Binder variants against actin-related protein 2/3 complex subunit 5

The target was actin-related protein 2/3 complex subunit 5 from Oomycota, possibly a single domain of it.

Target sequence: MGEDENSIAEEVQSRNSNVKRLLSERKNEEAVKASLSNPPVSSKNDSMKILNTQSILAAITACNKGEMQRAIESLTLEEEDTLMKYLTKLLATPSQSSLILDWHTKLSVKAGMGCIMRALTDRKTV

Starting minibinder sequence: SSYKERFKEFIKYLPPERQKDAERLFDLAYEKGIDTLVKRLKQLSELLIFFGYTEVGEDIYNLALYVAKNN

Predicted complex (target, then binder):
């Protein structure tokens, strides 16, 4: 259960602040990886899930093509699964579809079909 | 269901771990209803074609159309 919603909210807010700091320092690859830690999958607070999704979106939006490639190359298997869940969620909305699709395609090539299928079927949603 | 049995025949050509993933996708979609099943089957078809399983993907797309037509 997501009974400790205050702890989750504090973590999500702290991660968002850390991501913003990294972006202000132009450490875009680090911002992407930082945004992917411990997603709030157990939270029932939609506002916190939205905030964390916005952290992901801000980080991937900041990356140029080289940073995108290096960020994807640096991901662990767990980070690949997490990023795939967020990209799948973001593709369901019409905003920034070209950018999101580019990230999704590039990640799909590295991570493979299994990662995509896990993102579509995992009950722990972002 | 008969849809599930036809689905399983089509995905036999995938590696075993992908077959397990596909069955899970089918079951979760069907639990949510026919409209969801049709959408997920089309999505799975596109995914399979992207990764080179063109004949399987086409079979699954045709299954999606069959499900939609009969419901």
């Amino acid at each position: 259960m997501g009974e400790d919603e205050n702890s989750i909210a504090e973590e999500v807010q702290s991660r968002n602040s850390n991501v913003k700091r990294l972006l202000s320092e132009r450490k875009n690859e680090e911002a992407v990886k930082a945004s992917l830690s411990n997603p709030p999958v157990s939270s029932k607070n939609d506002s916190m899930k939205i905030l964390n999704t916005q952290s992901i979106l801000a980080a991937i939006t900041a990356c140029n093509k080289g940073e995108m490639q290096r960020a994807i190359e640096s991901l662990t298997l767990e980070e690949e699964d997490t990023l795939m869940k967020y990209l799948t969620k973001l593709l369901a909305t019409p905003s920034q579809s070209s950018l999101i699709l580019d990230w999704h395609t590039k990640l799909s090539v590295k991570a493979g079909m299994g990662c995509i299928m896990r993102a579509l079927t995992d009950r722990k949603t972002v | 269901s008969s849809y599930k049995e036809r689905f399983k025949e089509f995905i036999k050509y995938l590696p075993p771990e992908r077959q397990k993933d596909a069955e899970r996708l089918f079951d979760l979609a069907y639990e949510k209803g026919i409209d969801t099943l049709v959408k997920r089957l089309k999505q799975l078809s596109e995914l399979l074609i992207f990764f080179g399983y063109t004949e399987v993907g086409e079979d699954i797309y045709n299954l999606a159309l069959y499900v939609a037509k009969n419901n």

Every structure and every verdict on binding came from computation, not measurement.

Round 1 made the binder swap p.Arg18Asp, which was expected to enhance affinity greatly. Either residue at this helix 2 position touched target Met113. Nearby, binder Asp21 gained a salt bridge to target Arg118 and binder Leu14 reached Met113, although binder Leu25 and Leu47 lost some packing. Replacing a positive charge with a negative one probably made the approach to Arg118 easier. This variant became the current lead.

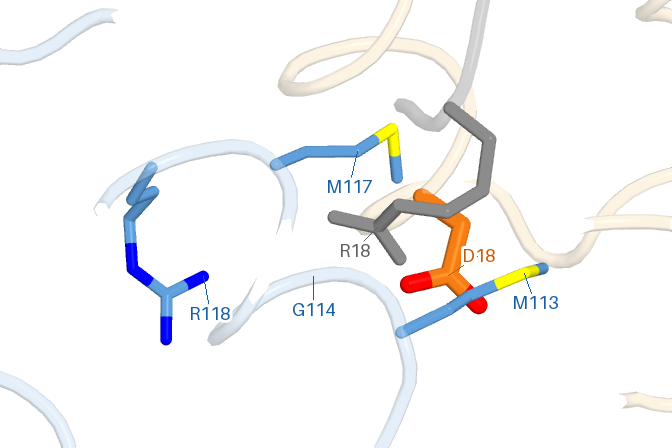
The p.Arg18Asp swap, with the old side chain gray, the new one orange, and target Met113, Met117 and Arg118 blue. Throughout, dashed lines are the polar contacts of just the one model drawn; some don't hold up in repeat predictions, and the text doesn't count them.

In round 2, p.Leu28Thr + p.Lys32Asp was predicted to be helpful. On binder helix 2, Leu28 had rested against target Thr121, whereas Thr28 made a backbone hydrogen bond to target Arg123. Binder Lys32 had lacked a steady partner, but Asp32 formed a salt bridge with that same loop arginine. Charge matching again seemed a likely reason, though neither swap was tested alone. Both were carried forward.

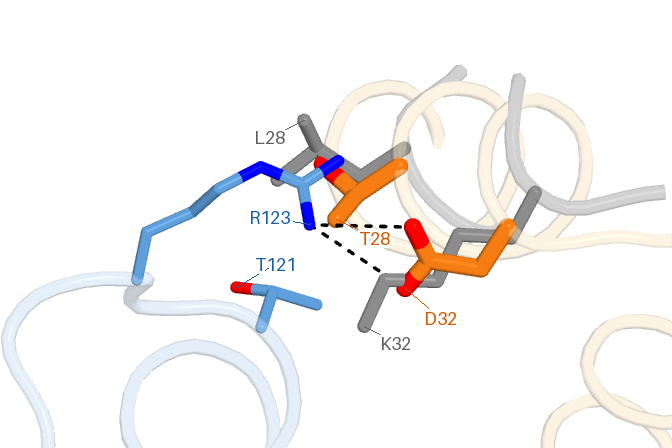
The p.Leu28Thr + p.Lys32Asp swaps beside target Thr121 and Arg123.

Round 3 tried p.Asp18Asn + p.Leu47Phe, a pair predicted to be very harmful. Binder Asn18 kept the aspartate's contacts with target Met113 and Met117, but the bridge from binder Asp21 to target Arg118 disappeared. On binder helix 3, Phe47 held target Ile116 while trading Met113 for His104 and Leu120. The lost charge, the bulkier ring or both could have been responsible.

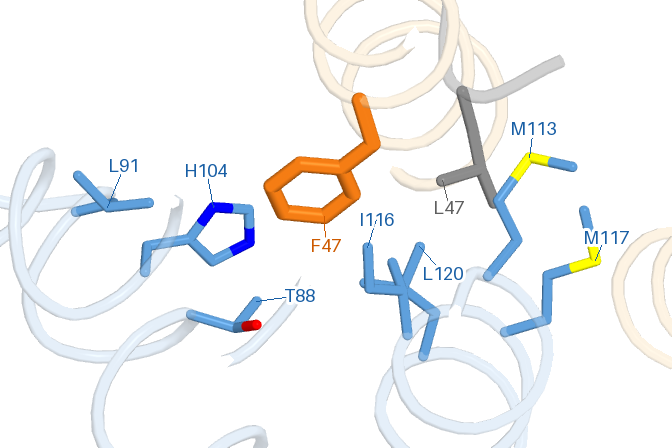
The p.Leu47Phe swap among target His104, Met113, Ile116 and Leu120.

With p.Asp21Ser + p.Arg40Phe, round 4 was expected to reduce affinity sharply. Binder Asp21 had touched target Met117 and paired with Arg118, while binder Arg40, on helix 3, had hydrogen-bonded to the backbone of target Leu120. Serine lacks the charge and phenylalanine the side-chain donor for those bonds. The variant could not be placed reliably, so its contacts were unknown.

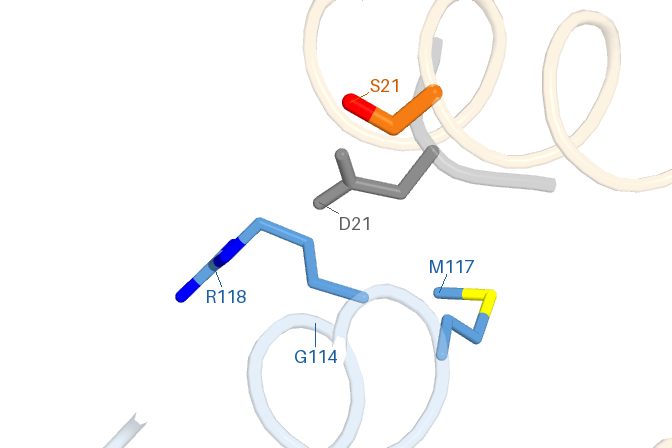
The p.Asp21Ser swap, laid onto the earlier design's pose, near target Met117 and Arg118.

The round 5 pair, p.Arg24His + p.Leu25Glu, was predicted to be strongly harmful. On binder helix 2, Arg24 had only grazed target Thr121, but Leu25 had lain against both Met117 and Thr121. No trustworthy arrangement emerged for the variant. Putting a charge into a largely nonpolar contact was a plausible cost, though the histidine may have contributed.

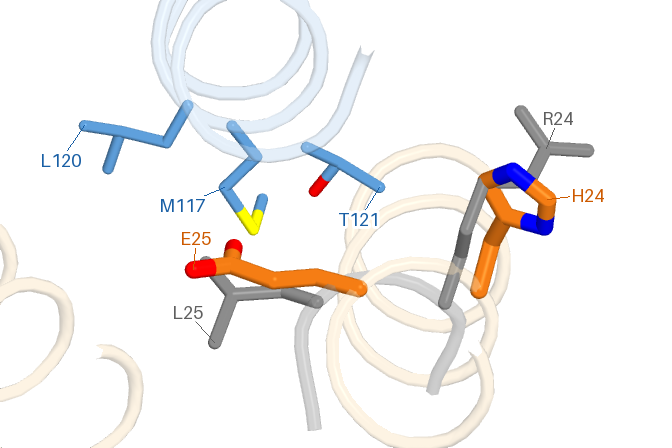
The p.Arg24His + p.Leu25Glu swaps with target Met117, Leu120 and Thr121.

Round 6 combined p.Arg40Gln + p.Phe51Trp and was expected to reduce affinity greatly. Phe51, on binder helix 3, had nestled among target Ser108, Gly112, Met113 and Ile116. Tryptophan may have been too large there, and glutamine too short to make the arginine's bond to target Leu120. The modelled complex was too uncertain to check either idea.

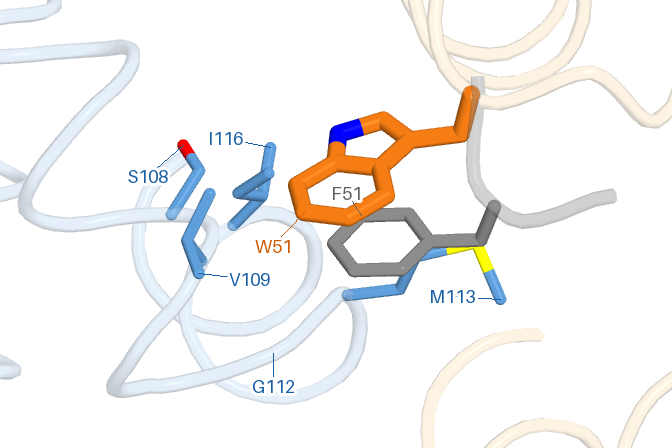
The p.Phe51Trp swap among target Ser108, Gly112, Met113 and Ile116.

In round 7, p.Leu44Ile + p.Phe51Leu was predicted to be very harmful. Binder position 44, on helix 3, still touched target Met117, which gained binder Ala22 as a partner and lost Asp18. Binder Leu51 retained only target Met113, giving up Ser108, Gly112 and Ile116. This suggested that leucine could not cover the ring's patch, although its effect was not isolated.

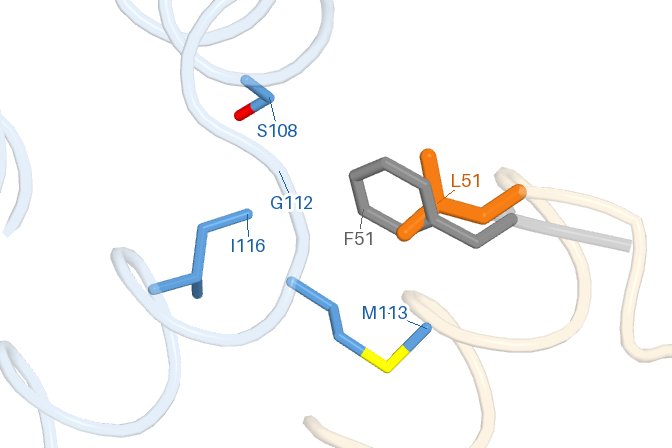
The p.Phe51Leu swap facing target Ser108, Gly112, Met113 and Ile116.

Round 8 tested p.Arg40Trp alone, and a large reduction in affinity was expected. The swap removed the arginine that had bonded to the backbone of target Leu120, and left the binder without a dependable placement. A rigid ring apparently could not stand in for a long, flexible donor.

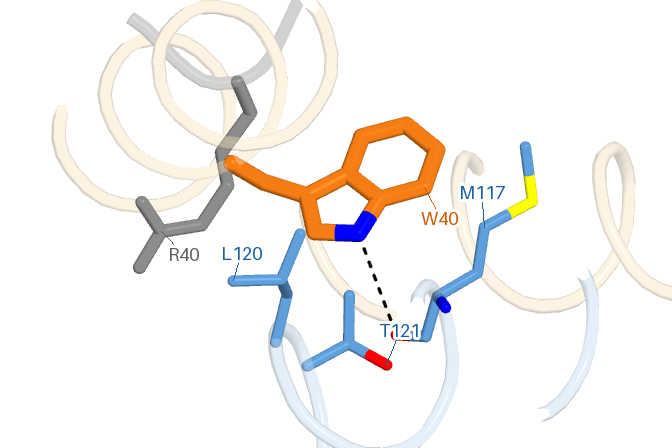
The p.Arg40Trp swap near target Met117, Leu120 and Thr121.

The swap in round 9, p.Leu47Tyr, was predicted to be harmful. Binder Tyr47 kept target Ile116, reached Leu120 and hydrogen-bonded to His104, but left Met113, just as phenylalanine had. The new hydrogen bond seemingly did not compensate for losing the smaller side chain's fit.

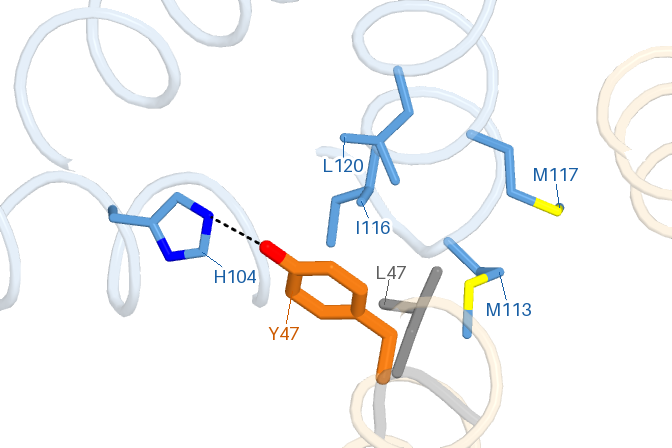
The p.Leu47Tyr swap with target His104, Met113, Ile116 and Leu120.

Round 10 isolated p.Arg40Phe, which was expected to reduce affinity severely. The ring could not supply arginine's hydrogen bond to target Leu120, and no credible binding position was found. This swap alone could therefore have accounted for round 4, leaving the cost of binder Ser21 unresolved.

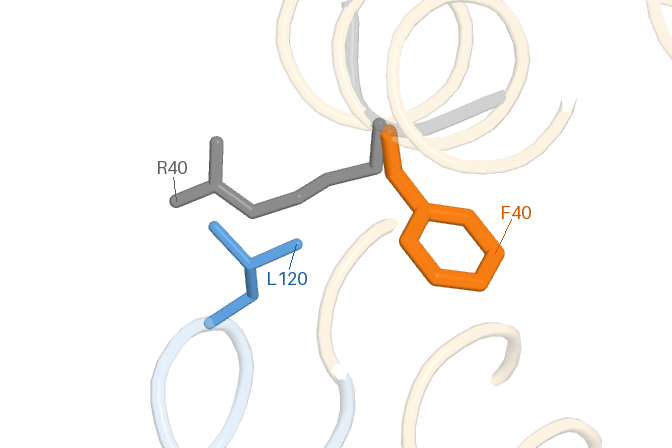
The p.Arg40Phe swap, laid onto the earlier design's pose, beside target Leu120.

For round 11, p.Leu25Phe was predicted to be harmless, with no clear benefit. Binder Phe25 preserved leucine's contacts with target Met117 and Thr121 and added Leu120, while neighboring contacts shifted. The site appeared to have room for a larger nonpolar group without rewarding it. The round 2 design remained the current lead.

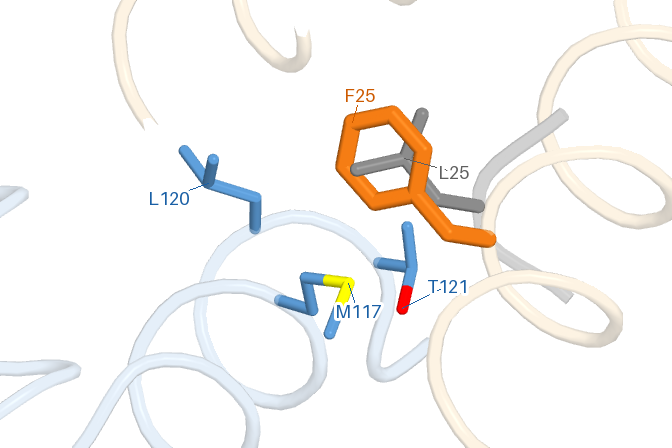
The p.Leu25Phe swap against target Met117, Leu120 and Thr121.

Round 12 brought p.Leu47Ile + p.Leu48Phe, which was expected to enhance affinity. On binder helix 3, Ile47 kept target Met113 and Ile116, and Phe48 settled against Met113, which Leu48 had only brushed. Target Thr121 gained packing from binder Arg24 and Thr28 but lost Leu25. Aromatic rings pair well with methionine's polarizable sulfur, a possible explanation, though the credit belonged to the pair. Both swaps joined the current lead.

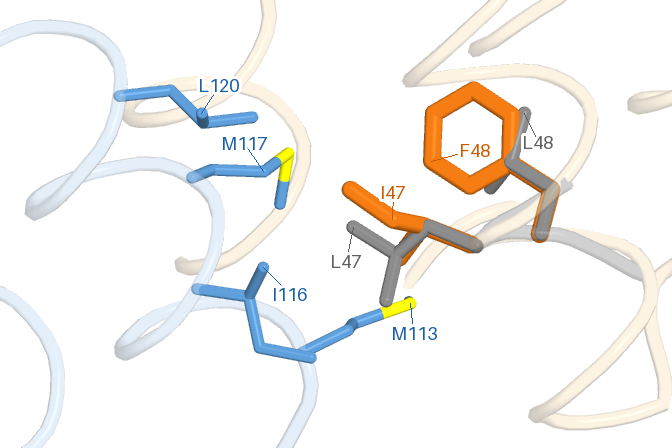
The p.Leu47Ile + p.Leu48Phe swaps beside target Met113, Ile116 and Met117.

In round 13, p.Ala22Met + p.Leu44Ile was predicted to be highly harmful. Ala22, on binder helix 2, had lightly touched target Met117, and binder Leu44 had rested against it. A longer side chain and an altered branch point might have crowded that methionine, but the variant's placement was too doubtful to tell.

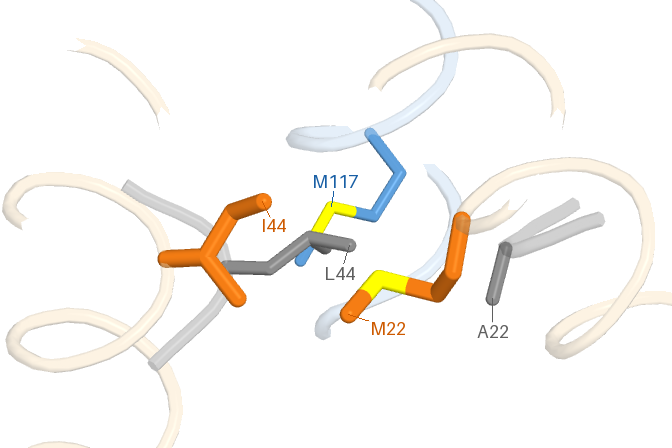
The p.Ala22Met + p.Leu44Ile swaps around target Met117.

Round 14, p.Ile47Asn + p.Tyr53Phe, was expected to reduce affinity greatly. Binder Asn47 kept target Ile116 but lost Met113. In a binder loop, Tyr53 had also touched Met113, whereas Phe53 had no stable partner. Binder Leu14 and Asp18 lost Met113 too. Uncovering that methionine probably outweighed the gains, including the return of the bond from binder Arg40 to target Leu120, which the current lead lacked.

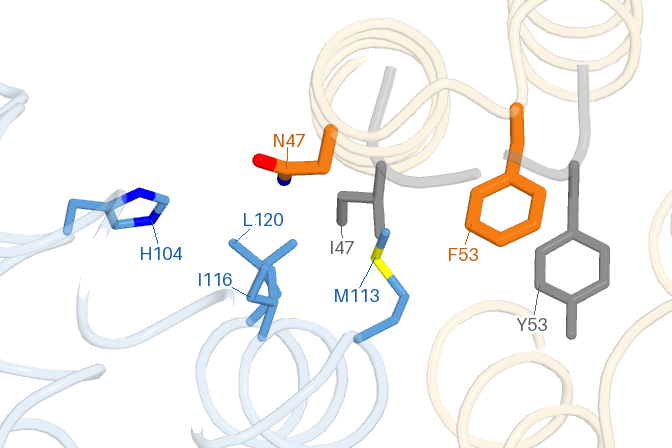
The p.Ile47Asn + p.Tyr53Phe swaps with target His104, Met113 and Ile116.

The round 15 combination, p.Asp21Leu + p.Ile47Trp, was predicted to be very harmful. Binder Leu21 touched target Gly114 and Met117 but could not keep the salt bridge to Arg118. Binder Trp47, like the other rings tried there, exchanged target Met113 for His104, and binder Leu14 and Asp18 also left Met113. Either swap could have driven the decline.

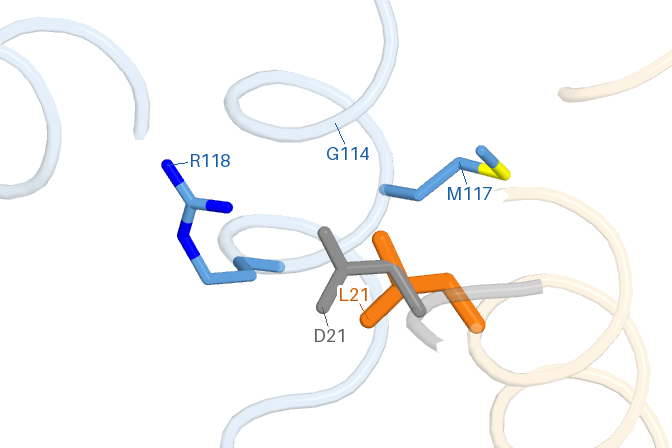
The p.Asp21Leu swap near target Gly114, Met117 and Arg118.

Round 16 made the swap p.Phe51Met, which was expected to reduce affinity. Binder Met51 held target Met113 and Ile116 but not Ser108 or Gly112. Binder Ile47 and Asp18 lost some packing, although binder Arg40 regained its hydrogen bond. A flexible chain seemed to cover this patch less well than a flat ring.

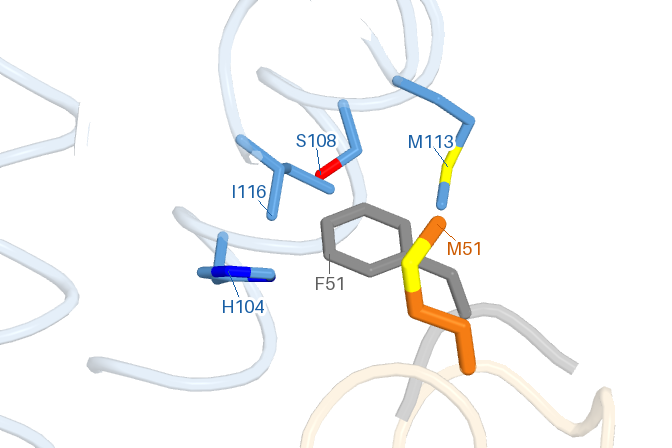
The p.Phe51Met swap, with the old binder laid onto the new pose, by target Ser108, Met113 and Ile116.

The best design overall came from round 12 and carried p.Arg18Asp + p.Leu28Thr + p.Lys32Asp + p.Leu47Ile + p.Leu48Phe. Its interface was modelled with confidence, and it was predicted to bind far better than the starting design.

Final sequence: SSYKERFKEFIKYLPPEDQKDAERLFDTAYEDGIDTLVKRLKQLSEIFIFFGYTEVGEDIYNLALYVAKNN

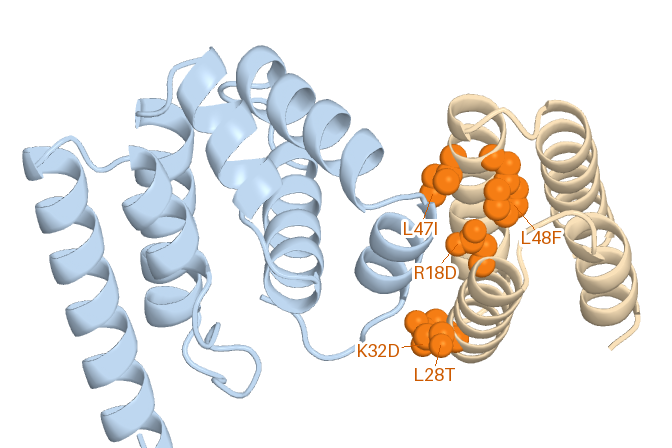
The whole final complex, with the target pale blue, the binder pale orange, and side chains that differ from the start as orange spheres.

The predictions favored a close nonpolar fit around target Met113, Ile116 and Met117. On the binder, that meant phenylalanine at 51, isoleucine at 47 together with phenylalanine at 48, and leucine or phenylalanine at 25, with Leu14, Ala22, Leu44 and Tyr53 retained. They also favored an acidic helix 2, with binder Asp18 and Asp21 near target Arg118, and binder Glu31 and Asp32 paired with target Arg123. Arginine was preferred at binder position 40, although its hydrogen bond was not present in every model.

The predictions disfavored aromatic rings at binder positions 40 and 47, a positive charge at 18, and every replacement tried for Phe51. On the weaker evidence of paired swaps, they also argued against removing the charge at 21, adding one at 25, or placing a small polar residue at 47.